Sequential edits to a nanobody against a Nocardia DUF2283 domain-containing protein

Target, a DUF2283 domain-containing protein from Nocardia (possibly one domain of it): MNPDLIDYVTWDDQHNVAYLALRQNTAGPRYAARTLPVQDSTDNEVVAALDFGADGELIGIELLRADSQLSAALKAKARTASETE

Starting nanobody: QLQLVESGGGLVQPGGSLRLSCEASGFTSNISPTYWYRQAPGKQRELVAFILRSGNTYYADSVKGRFTISRDNAKNTVYLQMNSLRPEDTAIYYCVTKVFYGGLIRRYWGKGTPVTVSS

Predicted starting complex, target first:
Amino acid sequence: MNPDLIDYVTWDDQHNVAYLALRQNTAGPRYAARTLPVQDSTDNEVVAALDFGADGELIGIELLRADSQLSAALKAKARTASETE
Amino acid sequence: QLQLVESGGGLVQPGGSLRLSCEASGFTSNISPTYWYRQAPGKQRELVAFILRSGNTYYADSVKGRFTISRDNAKNTVYLQMNSLRPEDTAIYYCVTKVFYGGLIRRYWGKGTPVTVSS
């Protein structure tokens, strides 16, 4: 697995959300053309969303329960991206 | 200064209607995508609806058919029309946008507007 496949992670712990931006083959950021919410089957609450670009490729993943959904490695990546700003 | 301000909340009887507004200021472009969340006391925040740059929309099952999200680009404002309101719609409603800025997708949250549906 190529460790660069997740370009960056943003983590808003105040609102308990995060965004995993996936590496793109083209330059520049892309806004989602389509977003598919992911529901937890036990309570039907949306716990994540998948963002797709105009070409249908997955460009990002939104996490709505970030503190429990982010691994320690992804939390570390979010802090590293913030520091390189 | 980038700000989102919600308005239009209040007290309404079951079966009534309210229109929430999410007005953006300080942004260099329209607020797209925009999301509405709500949070009742003691509950987790839930996604209610969103509208994408493309115009594509989503509604949670609990509000589908009753709520409509729309956008006025000239005013840089997103609306949530809430019809046939029920007591379970009682919550603070927040709008959120995502913009690419400084190399990252960043979220901006409104302060929230309270909605109470009660006899």

All structures and all changes in affinity described here are computed, not measured.

Round 1. K98R+F100I+R107Y decreases predicted affinity relative to the starting design, which remains the template for further edits. In CDR3, R98 keeps the salt bridges to target D51 and E62, but I100 loses the packing on target P29. Y107 replaces a salt bridge to target E62 with a hydrogen bond and gives up contact with target A18. The whole nanobody also shifts, so no single edit can be blamed.

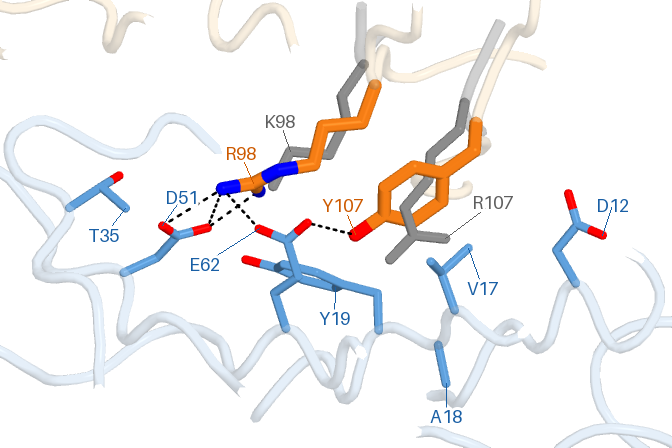
Binder edits R107Y and K98R near target V17, A18, Y19, D51 and E62, with old side chains gray, new ones orange and target residues blue. Throughout, dashed lines are the polar contacts of just the one model drawn; the description keeps to bonds found in a majority of the models.

Round 2. R53Y+S54V+L104F is predicted to weaken binding greatly. In the template, R53 of CDR2 rests on target Y31, S54 grazes target A33, and L104 of CDR3 lies against target Y8, T10 and E85. The variant cannot be placed reliably on the target, leaving no new contacts to interpret.

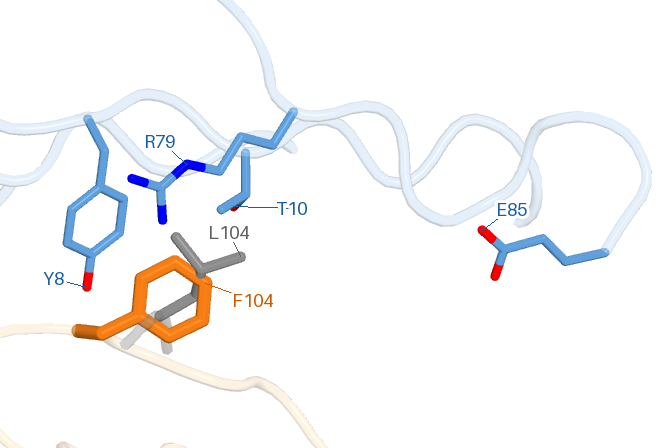
Binder edit L104F with target Y8, T10, R79 and E85.

Round 3. With S54D, predicted affinity decreases. Serine and aspartate alike only brush target A33, so local contacts do not explain the result. Farther away, binder W109 loses its hydrogen bond to target H15, while binder Y37 gains contact with target L64.

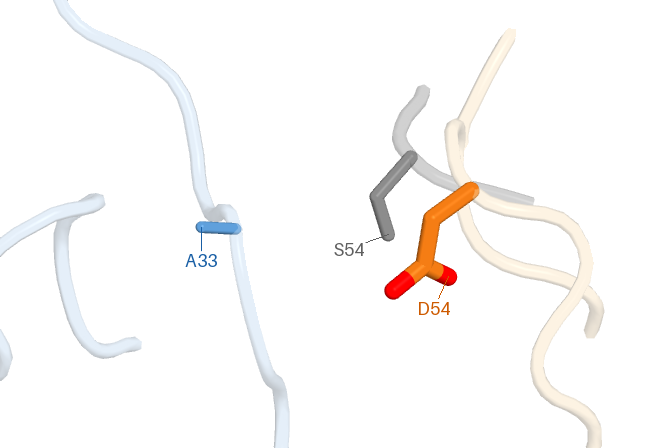
Binder edit S54D beside target A33.

Round 4. S32D+P33K+R106Q is predicted to strengthen binding and becomes the template. Two CDR1 positions that had no stable contact now join the interface. D32 lies against target Y31 and hydrogen-bonds to the backbone of target A32, while K33 hydrogen-bonds to target T35 and forms salt bridges with target D51 and E62. Binder Y35 also gains a hydrogen bond to that glutamate. These additions plausibly outweigh the lost salt bridge from R106 to target E85 and the like charges of D32 and target D51, although no edit is tested separately.

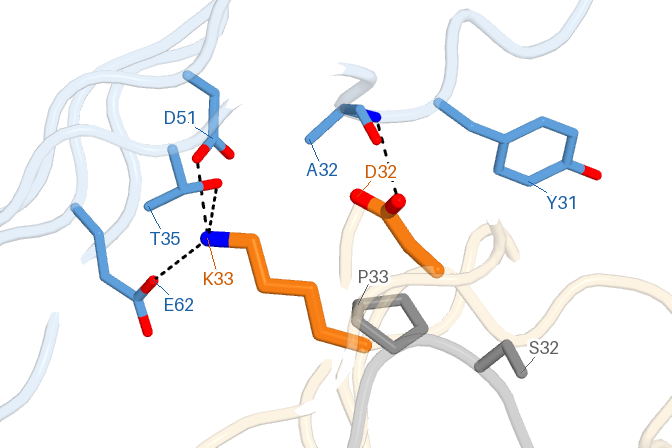
Binder edits P33K and S32D with target Y31, A32, T35, D51 and E62.

Round 5. K33T+L52E+R53S decreases predicted affinity against the new template. Short, neutral T33 loses both salt bridges to target D51 and E62, a likely cost. In CDR2, E52 gains a hydrogen bond to the backbone of target T35, but S53 gives up the packing on target Y31.

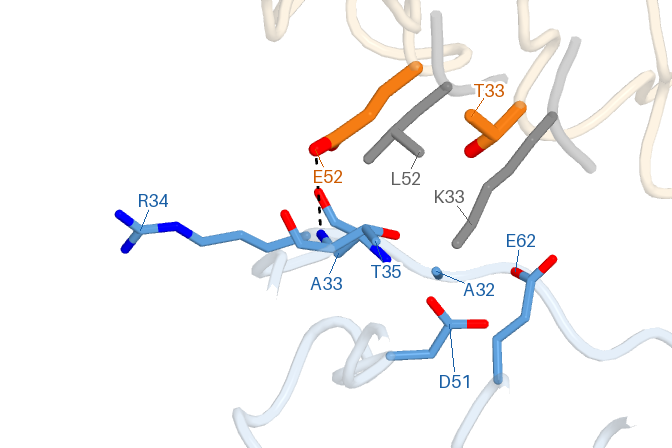
Binder edits L52E and K33T with target R34, T35, D51 and E62.

Round 6. For S29T+L52N+R53S, predicted affinity decreases. L52 sits against target R34 and T35, and R53 against target Y31, whereas their replacements only skim that surface. T29 loses an already marginal contact. The loss of CDR2 packing is the likeliest explanation.

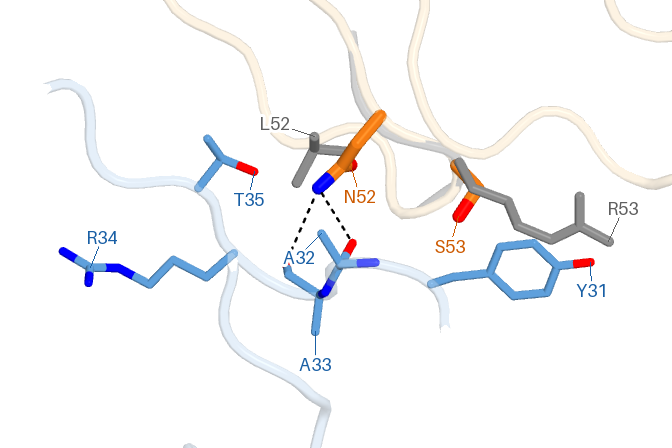
Binder edits L52N and R53S along target Y31 to T35.

Round 7. K33T+G103I+R107I brings a large decrease in predicted affinity. No dependable model of the complex emerges. The edits remove two positive side chains that pair with target E62 in the template and add bulk at a glycine close to target Y8, and either change could contribute.

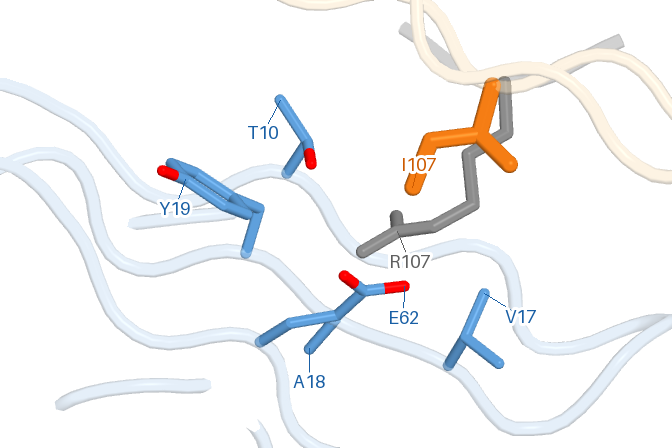
Binder edit R107I with target T10, V17, A18, Y19 and E62.

Round 8. L104Y leaves predicted affinity essentially unchanged, and the template is kept. Tyrosine lies against target Y8 and R79 just as leucine does, so its ring and hydroxyl appear to add little.

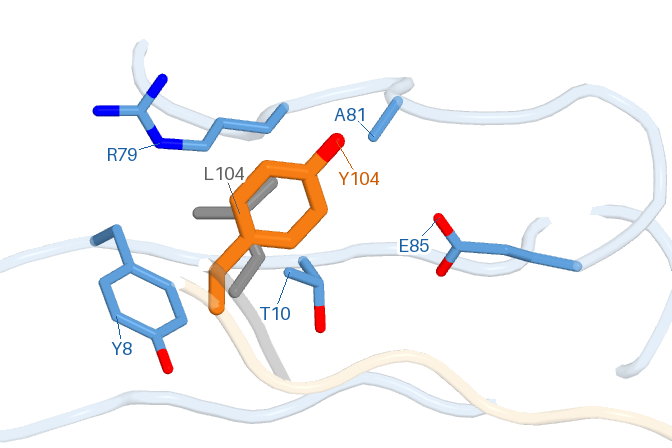
Binder edit L104Y with target Y8, T10, R79 and E85.

Round 9. D32Y+K33R+R107Y is predicted to weaken binding sharply. Y32 keeps the backbone hydrogen bond to target A32 and spreads over target R30 to A32, and R33 keeps both salt bridges. Y107 trades its salt bridge to target E62 for a hydrogen bond and wider packing. Binder K98 loses a hydrogen bond to target Y19, but the contacts do not account for so large a decrease.

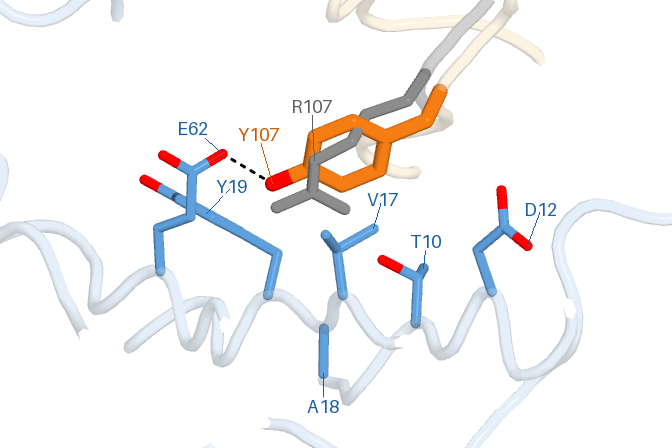
Binder edit R107Y with target V17, A18, Y19 and E62.

Round 10. With R53W+Y58E+K98E, predicted affinity decreases. K98 forms a salt bridge with target D51 and a hydrogen bond with target Y19. E98 loses both and puts a negative charge near target E62, which probably repels it. W53 still rests on target Y31, while E58 keeps contact with target P37 but not V46.

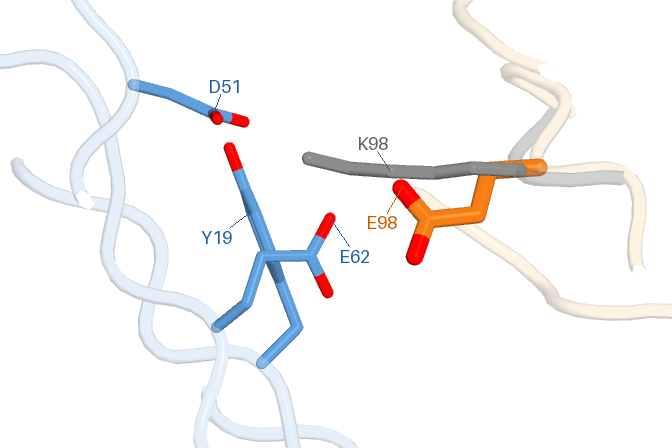
Binder edit K98E with target Y19, D51 and E62.

Round 11. F50A has no appreciable effect on predicted affinity and is not carried forward. Removing this CDR2 ring ends its packing on target T35 and P37. Its neighbors may compensate, as binder Y58 reaches target T35 and binder L52 reaches target A32 and A33.

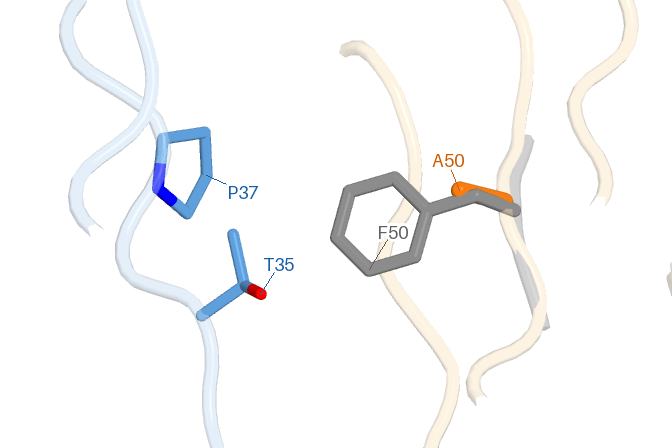
Binder edit F50A with target T35 and P37.

Round 12. After N30S, predicted affinity is about the same, so the template stands. The shorter CDR1 side chain loses its hydrogen bond and packing with target Y31, suggesting that these contribute little.

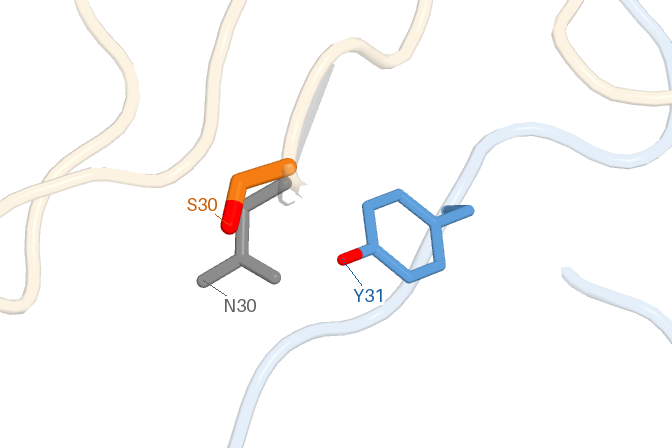
Binder edit N30S beside target Y31.

Round 13. F50M+F100Y+L104I is predicted to be neutral and is not adopted. Y100 covers target G28 and P29 as phenylalanine does. M50 retains target T35 but loses P37, and I104 retains target Y8 but loses R79. These sites seem to accept other largely nonpolar side chains.

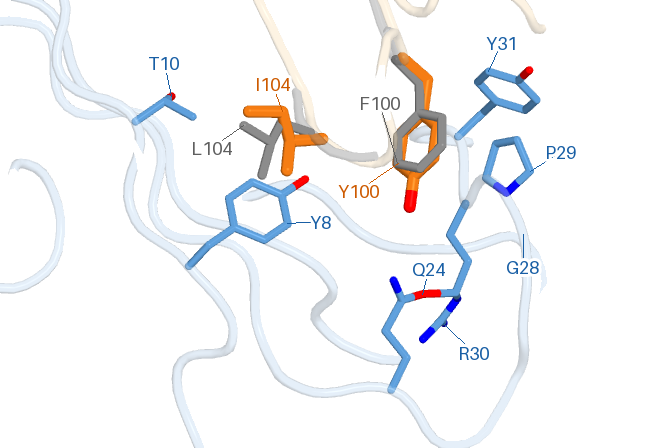
Binder edits F100Y and L104I with target Y8, T10, G28 and P29.

Round 14. I105L makes little difference to predicted affinity, and isoleucine stays. Leucine preserves the backbone hydrogen bond to target Y8 and the packing on target Y19, though not the bond to target T10 or the packing on Y8. The surviving contacts apparently suffice.

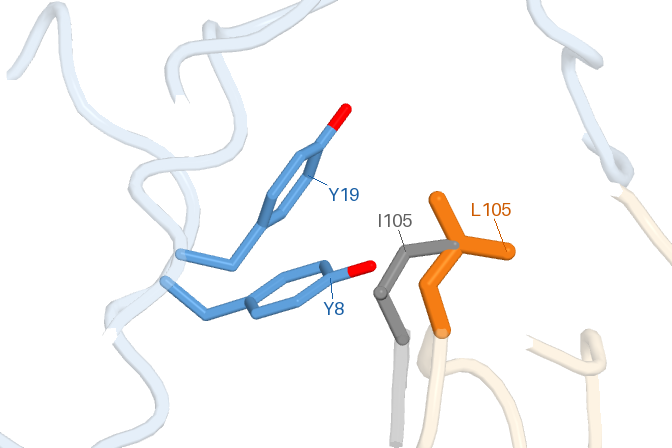
Binder edit I105L with target Y8 and Y19.

Round 15. D32M+K33L+I105L is predicted to weaken binding. M32 still touches target Y31 but loses the hydrogen bond to target A32, and L33 loses all of lysine's interactions with target T35, D51 and E62. Because I105L alone is neutral, the nonpolar CDR1 replacements are the probable cause.

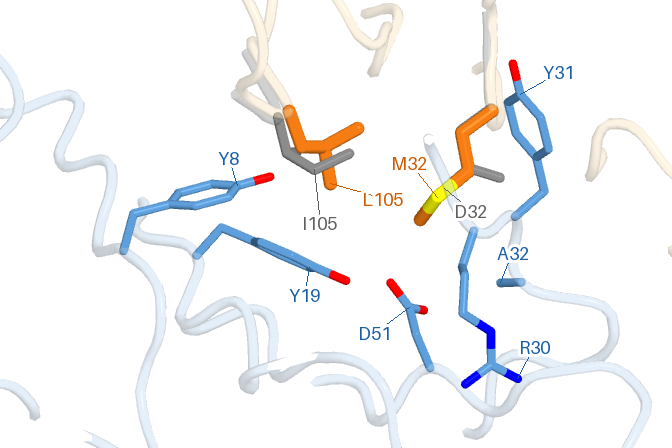
Binder edits D32M and I105L with target Y8, Y19, Y31, A32 and D51.

Round 16. With D32K+K98F+R107Y, predicted affinity decreases greatly. K32 loses the backbone hydrogen bond to target A32. F98 lies against target Y19 and E62 but cannot pair with target D51, and Y107 offers target E62 a hydrogen bond in place of a salt bridge. Removing both CDR3 charges from this acidic patch may be too costly.

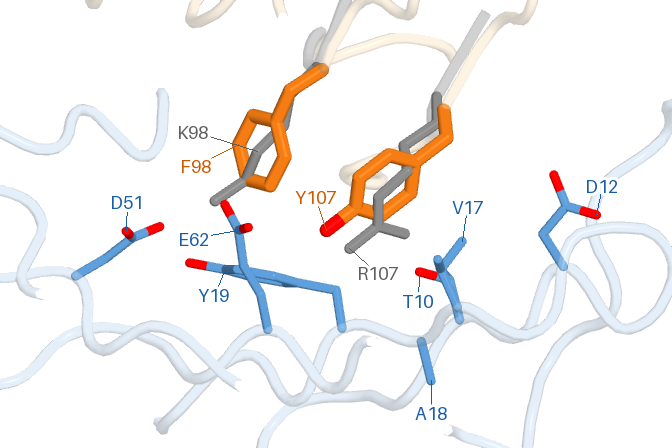
Binder edits R107Y and K98F with target V17, Y19, D51 and E62.

Round 17. S29V+Y58Q+F100S leaves predicted affinity level, and the template is retained. V29 remains peripheral. Q58 gives up target V46 and S100 gives up target G28, but they hydrogen-bond to the target backbone at T35 and R30, respectively. New polar contacts may offset the loss of the two rings.

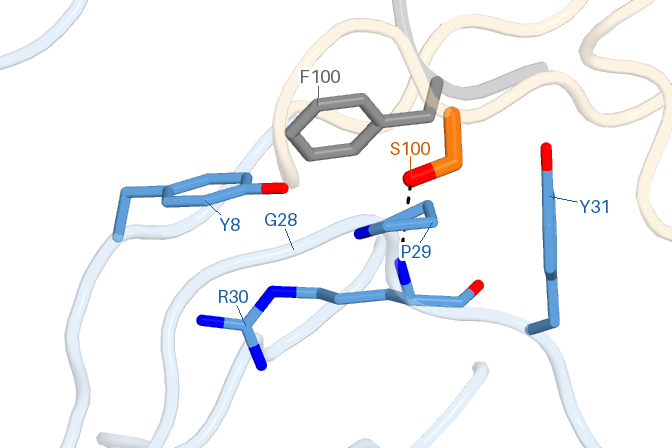
Binder edit F100S with target G28, P29, R30 and Y31.

Round 18. Y58N+F100I+I105V yields no clear change in predicted affinity and is set aside. The smaller side chains each keep part of the old footprint: N58 on target P37, I100 on target P29, and V105 on target Y19, with its backbone still bonded to target Y8. That may be all these positions require.

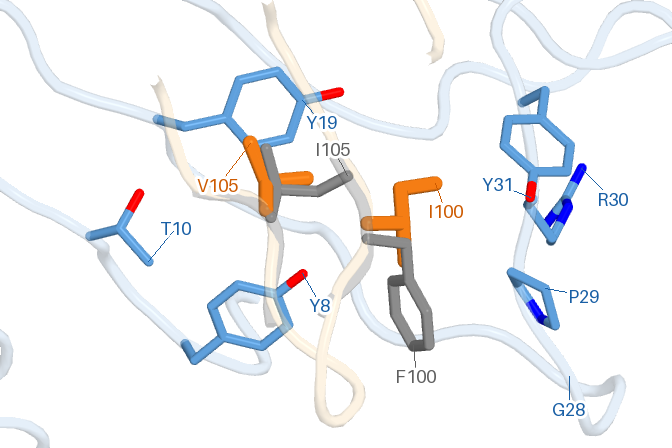
Binder edits I105V and F100I with target Y8, T10, Y19, P29 and Y31.

Round 19. R107Y increases predicted affinity and is carried forward. Arginine touches target V17 and forms a salt bridge with target E62, whereas tyrosine lies across target V17, Y19 and E62 and hydrogen-bonds to the glutamate. With binder K33 and K98 still supplying positive charge, broader packing is plausibly worth more than another salt bridge. The decreases in rounds 9 and 16, made on the same template, therefore seem to arise from the accompanying edits or their combination with Y107.

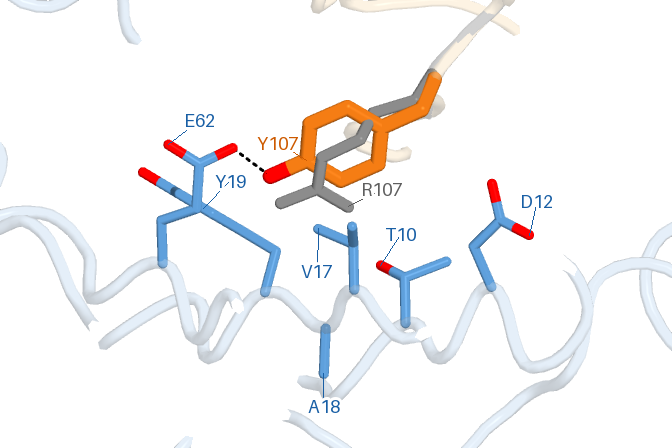
Binder edit R107Y with target V17, A18, Y19 and E62.

The best design carries S32D+P33K+R106Q+R107Y. Its predicted affinity is far higher than that of the starting nanobody, and its interface is modelled with moderate confidence.

Final nanobody: QLQLVESGGGLVQPGGSLRLSCEASGFTSNIDKTYWYRQAPGKQRELVAFILRSGNTYYADSVKGRFTISRDNAKNTVYLQMNSLRPEDTAIYYCVTKVFYGGLIQYYWGKGTPVTVSS

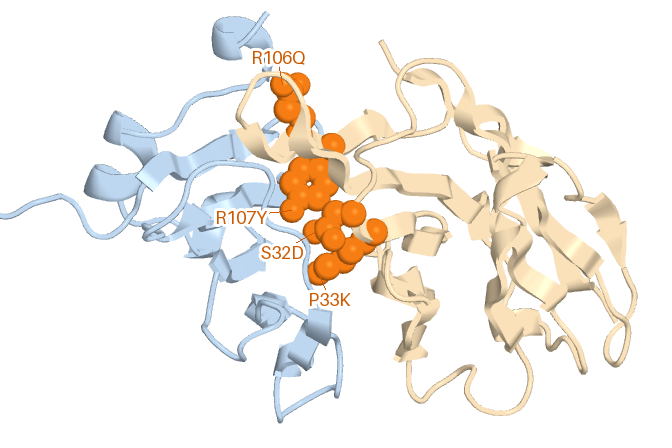
The final complex, with the target pale blue, the binder pale orange and side chains that differ from the start as orange spheres.

The predictions favor a binder that meets the target's acidic D51 and E62 with lysines at positions 33 and 98, supported by a tyrosine at 107 that covers target V17 and Y19 and hydrogen-bonds to E62. Every variant replacing either lysine, even with arginine, has lower predicted affinity, although each also carries other edits. Along target Y31 to T35, the favored arrangement is an aspartate at binder position 32 that bonds to the backbone, with L52 and R53 supplying packing. Binder I105 forms backbone hydrogen bonds to target Y8 and T10, and leucine or valine also serves there. The unedited framework adds contacts with target H15, V46 and R65.

Binder positions 30, 50, 58, 100 and 104 accept some substitutions with little predicted effect. The predictions disfavor acidic or uncharged residues at 33 and 98, aspartate at 54, and small polar residues at 52 and 53 together. They also show that an edit from a disfavored combination can be favored alone, as R107Y is when both lysines are present.